Side-Chain Substitutions in a Nanobody Against a WXG100 Protein

The target was a WXG100 family type VII secretion target protein from Mycobacteriales.

Target sequence: MAGVNADPSSLRTLRADIDRTQREIKQAIARTRGALRSAQWKDSMKDQFERELESTLRTLDAFDRNADQLKAHLDRKARELDQYLGR

Starting nanobody, numbered sequentially rather than by an antibody scheme: EVQLVESGGGLVQAGGSLRLFCAASGFSFSFYDIAWLRQAPGKRREWVALIDLLDRTTYADSVKDRFTISRDNAKNTVSLQMNSLKPEDTAIYFCARDFVTPFDLWGQGTQVTVSS

Predicted complex (target, then binder):
Amino acid sequence: MAGVNADPSSLRTLRADIDRTQREIKQAIARTRGALRSAQWKDSMKDQFERELESTLRTLDAFDRNADQLKAHLDRKARELDQYLGR
Amino acid sequence: EVQLVESGGGLVQAGGSLRLFCAASGFSFSFYDIAWLRQAPGKRREWVALIDLLDRTTYADSVKDRFTISRDNAKNTVSLQMNSLKPEDTAIYFCARDFVTPFDLWGQGTQVTVSS
């Protein structure tokens, strides 16, 4: 039983979209960090926000690692489909 | 729980090379800037190199073109490749995490000694 369950081009497009999302998240974190560092703001609310941000970074790190695994899978699947299609 | 540990220091002849490593435990490097700093005997700690969370790198003028900082997020490490070493590079080298509070976490340091 043979079949093509995805087009290699569409897999590479998804891989690129995931990669772009990962970079956009890092850029947003960098902007938030820059804003916090430039603000003339020191109180317990800032301290609490910074702790909550670090907790969020742990969740984002897990997403980032899972996204890396998915990108590697998409690369392998696209290569397998290219071979199946004689490319 | 949250730690940085430097390694790779040692004694080397002038003109030689060393590679330093910084390993993190209890947190991930992925969303932090990581810096290398150094302190020579009797001198203030000085900044050497930085890699930001977007993998952009910057270097102090004294080490530019000789040192290369790099990040391996899969291994949760940052390294500093030091080439063309000079006796004035002799120092304790520290890695440090940089986020909102600059350099809020440091390692214990690794000694680099460059003999002439």

None of these binders was made or assayed, and all structures and effects on binding are predictions.

The first candidate changed the nanobody's Asp104 to Gln in CDR3, where the aspartate lay near the like-charged Glu54 of the target. The modelled interaction was essentially unchanged. Gln104 made no lasting contact, which suggested that the repulsion it removed had cost little. The starting design remained the parent sequence.

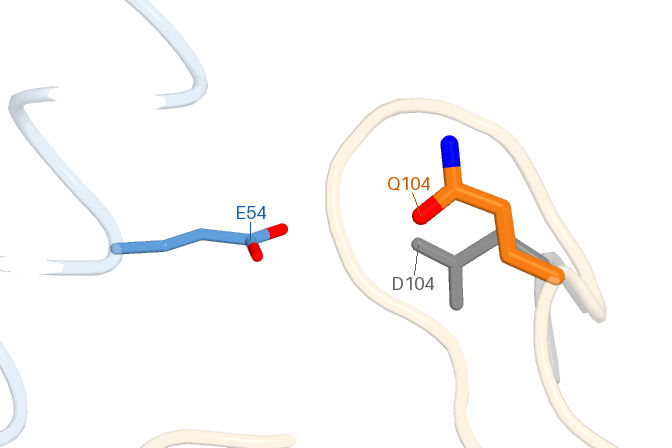
Asp104 to Gln beside target Glu54, with the old side chain in gray, the new one in orange and target residues in blue. Each close-up shows one of several predicted models, with close polar atoms joined by dashes; the text counts only contacts that most of the models share.

In CDR2, Leu53 to Arg replaced a side chain that rested against target Lys26, Ile29 and Ala30. The substitution was predicted to destabilize the complex severely, and no reliable binding pose emerged. A long, positively charged side chain was probably ill suited to a largely nonpolar patch bordered by target Lys26 and Arg33.

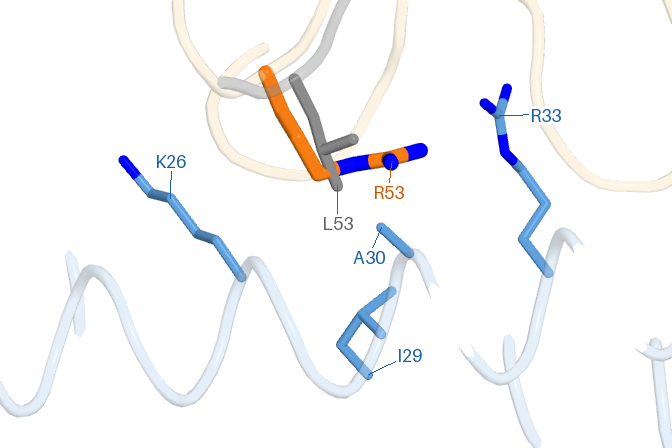
Leu53 to Arg with target Lys26, Ile29, Ala30 and Arg33.

Gly26 to Leu added a side chain at a CDR1 position that had no regular contact with the target. Predicted stability stayed about the same, and the glycine was kept. Leu26 did not engage the target either, and the loss of packing elsewhere, between nanobody Phe31 and target Ile29 and between nanobody Val100 and target Arg33, had little apparent cost.

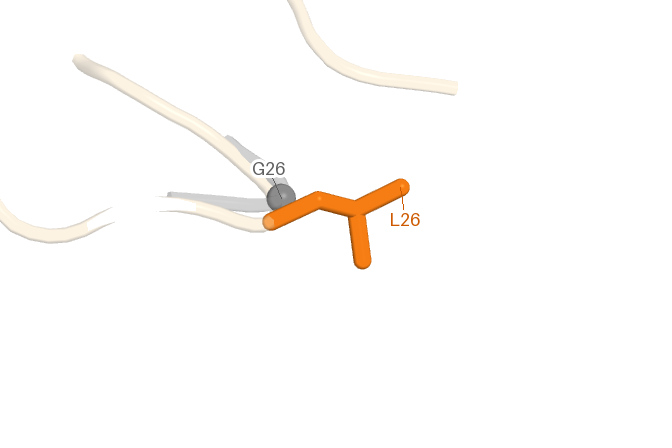
Gly26 to Leu, with no target residue near enough to draw.

The next candidate carried Leu54 to Asp in CDR2, where the leucine lay against target Lys26 and Gln27. The modelled interaction became weaker, and the nanobody could not be placed with confidence. Although a nearby lysine might seem to invite an acid, the hydrocarbon portions of lysine and glutamine also offer a packing surface, which leucine probably used better.

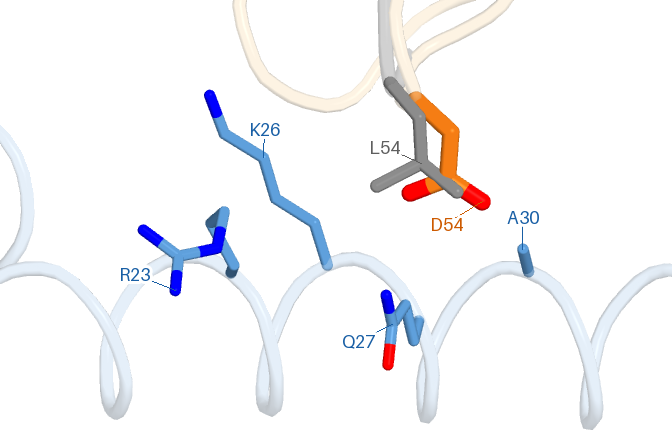
Leu54 to Asp with target Arg23, Lys26, Gln27 and Ala30.

Asp55 to Gly removed a CDR2 side chain that made no consistent target contact. This was predicted to stabilize the complex, and the candidate became the parent sequence. Gly55 also stayed clear of the target, but in CDR1, Ser28 exchanged its hydrogen bond to target Asp61 for one to the backbone of Arg58 and began to pack against Leu57. The effect appeared indirect, and the contacts did not reveal its cause.

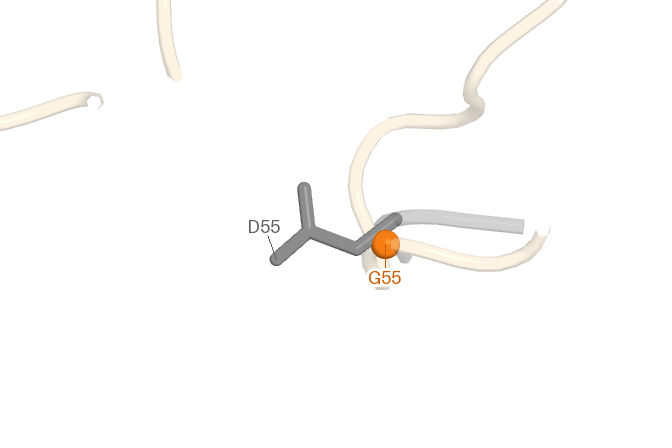
Asp55 to Gly, with no target residue within drawing range.

On this parent, Leu54 to His put a polar ring in place of the leucine that packed against target Lys26 and Gln27. The result was a weaker modelled interaction. His54 reached the same residues, so the difference probably lay in the quality of the packing, with a flat, polar ring fitting less well than a branched hydrocarbon.

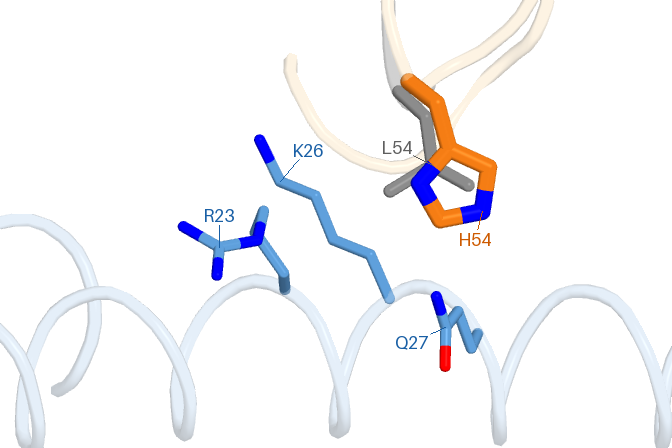
Leu54 to His with target Arg23, Lys26 and Gln27.

Leu54 to Asp was then tried alongside Gly55, again replacing the leucine that covered target Lys26 and Gln27. Strong destabilization of the complex was predicted. Asp54 only grazed those residues and formed no salt bridge with the lysine. The short, charged side chain seemed to give up nonpolar packing for nothing in return.

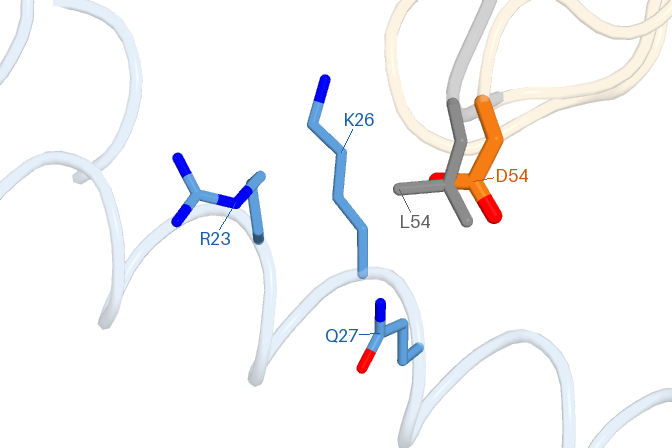
Leu54 to Asp in the Gly55 background, with target Arg23, Lys26 and Gln27.

Phe31 to Val shortened a CDR1 residue whose ring lay among target Ile25, Lys26, Ile29, Leu57, Leu60 and Asp61. The modelled interaction grew much weaker, leaving no dependable pose. Valine is also hydrophobic, but it was probably too small to fill this groove between helices, where the ring appeared to anchor the nanobody.

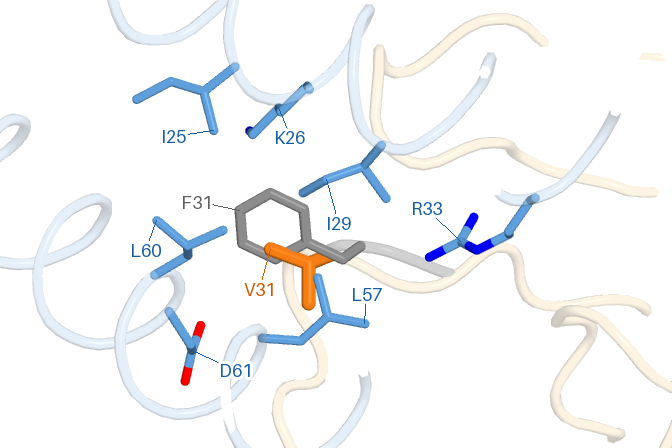
Phe31 to Val with target Ile25, Lys26, Ile29, Arg33, Leu57, Leu60 and Asp61.

Another candidate changed Gly26 to His, at the CDR1 position that stood apart from the target. It was predicted to destabilize the complex. His26 found no partner, while nanobody Ser28 lost its contacts with target Leu57 and Arg58, nanobody Ser30 switched its hydrogen bond from target Asp61 to Asp64, and nanobody Asp104 approached target Glu54. Since leucine had been tolerated here, a loop shift particular to histidine was more plausible than a strict need for glycine.

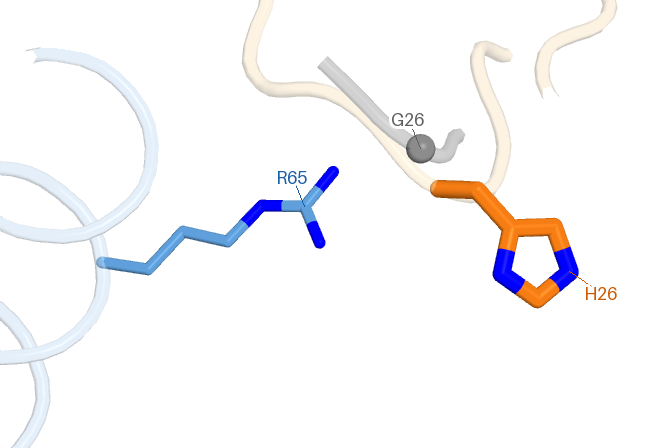
Gly26 to His near target Arg65, with the old binder superimposed on the new pose.

Val100 to Gln altered a CDR3 residue that packed against target Arg33, Leu36, Arg37 and Glu50 and hydrogen bonded to Arg37 through its backbone. The modelled interaction was neither stronger nor weaker, and the valine stayed. Gln100 retained the backbone bond but packed only against Glu50, and nanobody Tyr32 lost touch with target Leu57. The main chain may have mattered more here than the side chain.

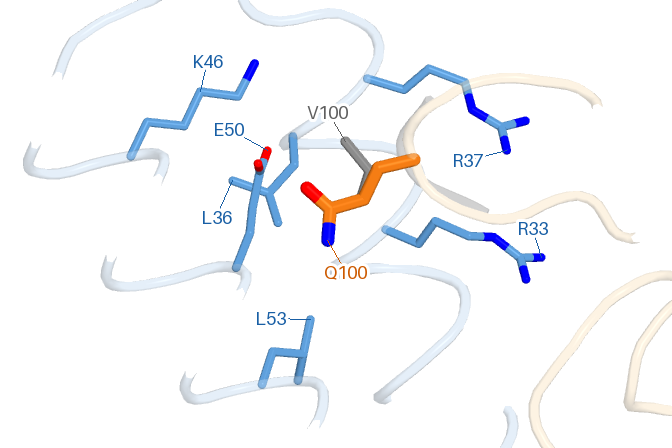
Val100 to Gln with target Arg33, Leu36, Arg37, Lys46, Glu50 and Leu53.

Next to it, Phe99 to Gly removed a ring that lay against target Arg33, Leu53 and Leu57, at a residue whose backbone also bonded to Arg37. The modelled interaction became stronger, and this candidate took over as the parent sequence. Gly99 kept the backbone bond, and the nanobody's Tyr32 and Leu54 gained packing against target Arg33 and Arg23, respectively. Nanobody Asp33 lost its salt bridge to Arg33, and Val100 lost packing against Arg37 and Glu50. The ring may have crowded the interface, so that its removal let the loops settle differently.

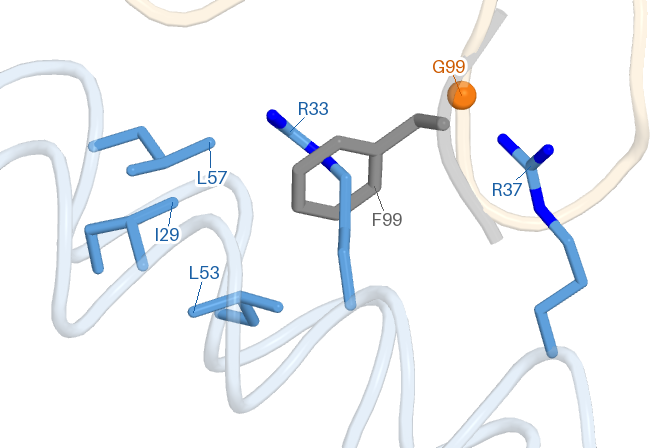
Phe99 to Gly with target Ile29, Arg33, Arg37, Leu53 and Leu57.

Leu54 to Phe enlarged the nanobody residue that now touched target Arg23, Lys26 and Gln27. The complex was predicted to be less stable. Phe54 kept the contacts with Lys26 and Gln27 but missed Arg23. Taken with the aspartate and histidine candidates, this suggested that the site favored leucine's shape as well as its nonpolar character.

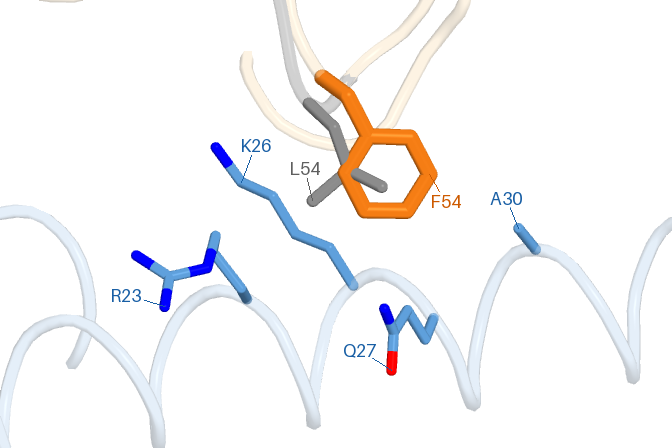
Leu54 to Phe with target Arg23, Lys26, Gln27 and Ala30.

In CDR1, Ser30 to Arg replaced a small residue that hydrogen bonded to target Asp61. The substitution was predicted to stabilize the complex and was carried into the parent sequence. Arg30 formed salt bridges with target Asp61, Asp64 and Asp68 and packed against Asp64 and Arg65. Nanobody Tyr32 gained a hydrogen bond to target Arg33, although Phe31 lost contact with Ile25 and Ile29. Arginine's length and positive charge likely suited the aspartates lined up along this helix face.

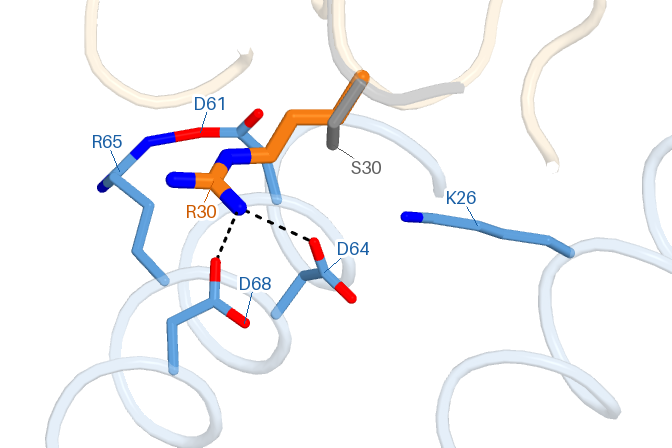
Ser30 to Arg with target Lys26, Asp61, Asp64, Arg65 and Asp68.

Gly55 to Asp restored the original CDR2 residue at a position still out of contact with the target. No appreciable change in stability was predicted, and Gly55 was retained. Asp55 touched nothing on the target, and the hydrogen bond from nanobody Tyr32 to target Arg33 disappeared. The earlier benefit of glycine therefore seemed to depend on the surrounding sequence.

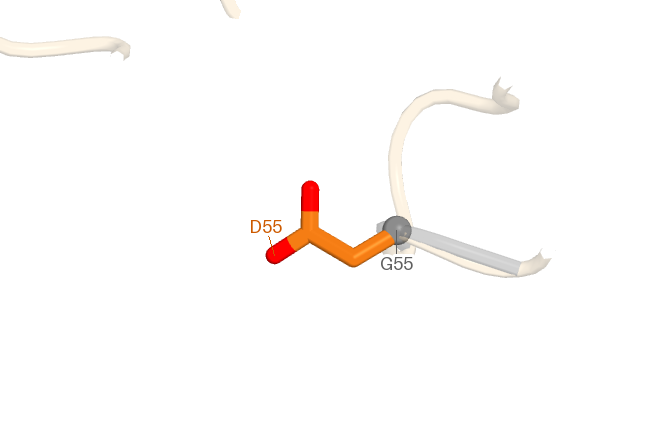
Gly55 to Asp, with no target residue close enough to show.

The nanobody's Leu53, which by now packed only against target Lys26, was again changed to Arg. The modelled interaction weakened sharply, and once more no credible pose was found. Even with less packing to lose, the position rejected arginine, probably because target Lys26, Arg31 and Arg33 made its surroundings positive.

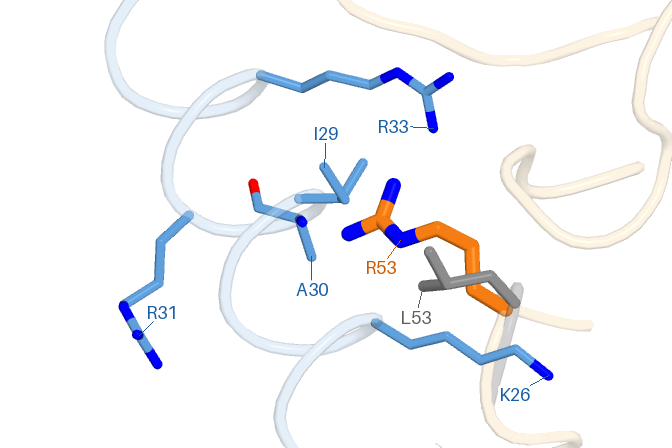
Leu53 to Arg with target Lys26, Ile29, Ala30, Arg31 and Arg33, the variant superimposed on the earlier design's pose.

Arg30 to Lys kept the positive charge of the nanobody residue that paired with target Asp61, Asp64 and Asp68. The prediction was a large destabilization of the complex. Lys30 still bridged to Asp61 and Asp64 but no longer reached Asp68 or Arg65. Elsewhere, the nanobody's hydrogen bonds from Tyr32 to target Arg33 and from Val100 to target Arg37 were lost, as was Leu54's packing against Arg23. Charge alone seemed insufficient, since arginine's broad guanidinium group can span carboxylates that lysine's compact amino group cannot.

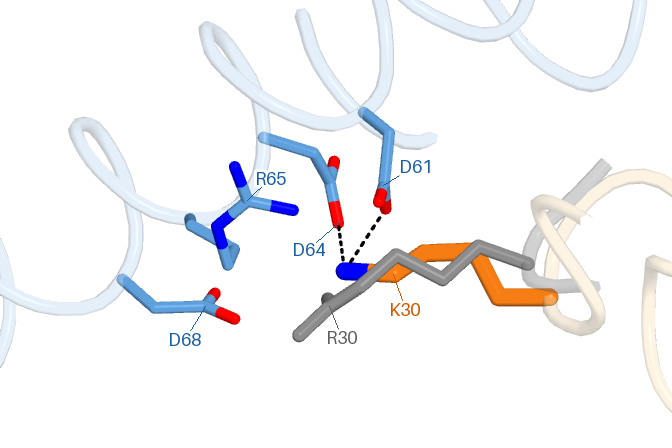
Arg30 to Lys with target Asp61, Asp64, Arg65 and Asp68.

Ser28 to Asp introduced a charge in CDR1 where the serine packed against target Leu57 and hydrogen bonded to its backbone. The modelled interaction got weaker. Asp28 formed a salt bridge with target Arg65 but pressed against the like-charged Asp61, which lost its salt bridge to nanobody Arg30. Nanobody Tyr32 also parted from target Arg33. Repulsion and the missing backbone bond probably outweighed the new pairing.

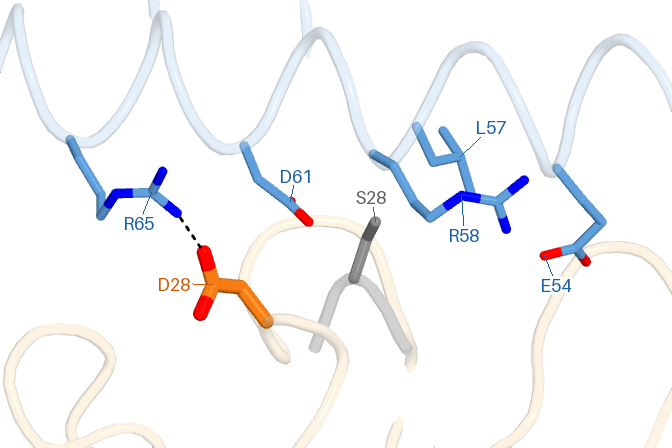
Ser28 to Asp with target Glu54, Leu57, Arg58, Asp61 and Arg65.

Ser28 to Leu placed a larger, nonpolar side chain at the same contact with target Leu57. This was predicted to destabilize the complex. Leu28 packed against target Leu57, Arg58 and Asp61 but made no hydrogen bond, and nanobody Tyr32 lost its bond to Arg33 and its packing against Leu57. Both replacements suggested that a small hydrogen-bond donor fitted best this close to the helix backbone.

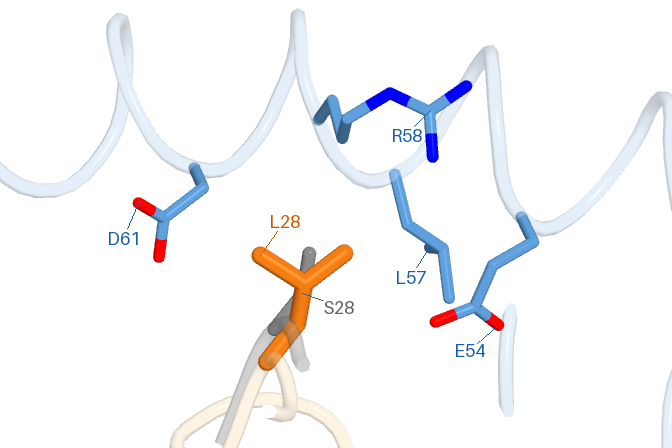
Ser28 to Leu with target Glu54, Leu57, Arg58 and Asp61.

The best design combined Ser30 to Arg, Asp55 to Gly and Phe99 to Gly. Its modelled interaction was much stronger than that of the starting nanobody, although the predicted interface was only moderately certain.

Final sequence: EVQLVESGGGLVQAGGSLRLFCAASGFSFRFYDIAWLRQAPGKRREWVALIDLLGRTTYADSVKDRFTISRDNAKNTVSLQMNSLKPEDTAIYFCARDGVTPFDLWGQGTQVTVSS

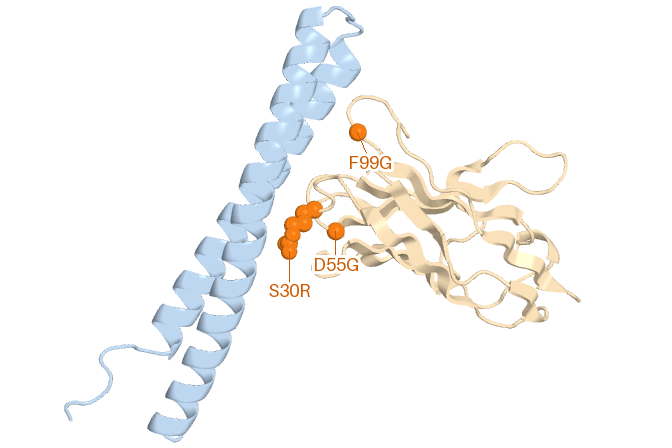
The final complex, with the target in pale blue, the nanobody in pale orange and the side chains that differ from the start as orange spheres.

On this helical target, the predictions favored a CDR1 with arginine at position 30 facing target Asp61, Asp64 and Asp68, a large aromatic residue at 31 against target Lys26, Leu57 and Leu60, and a small hydrogen-bond donor at 28 beside the backbone of Leu57. In CDR2 they favored leucine at 53 and 54, covering target Arg23, Lys26 and Gln27. In CDR3 they favored glycine over phenylalanine at 99, with the backbones of 99 and 100 bonded to target Arg37. Nanobody Tyr32, bonded to target Arg33 and Glu54, and Asp98, paired with target Arg37, also contributed contacts but were never varied.

The predictions disfavored lysine at nanobody position 30, a smaller side chain at 31, an acidic or bulky one at 28, arginine at 53, an acid or ring at 54, and histidine at 26. Positions 55 and 104 and the side chain at 100 appeared more permissive. Throughout, a complementary charge or added bulk was expected to help only where the side chain also had the right reach and shape for the target surface.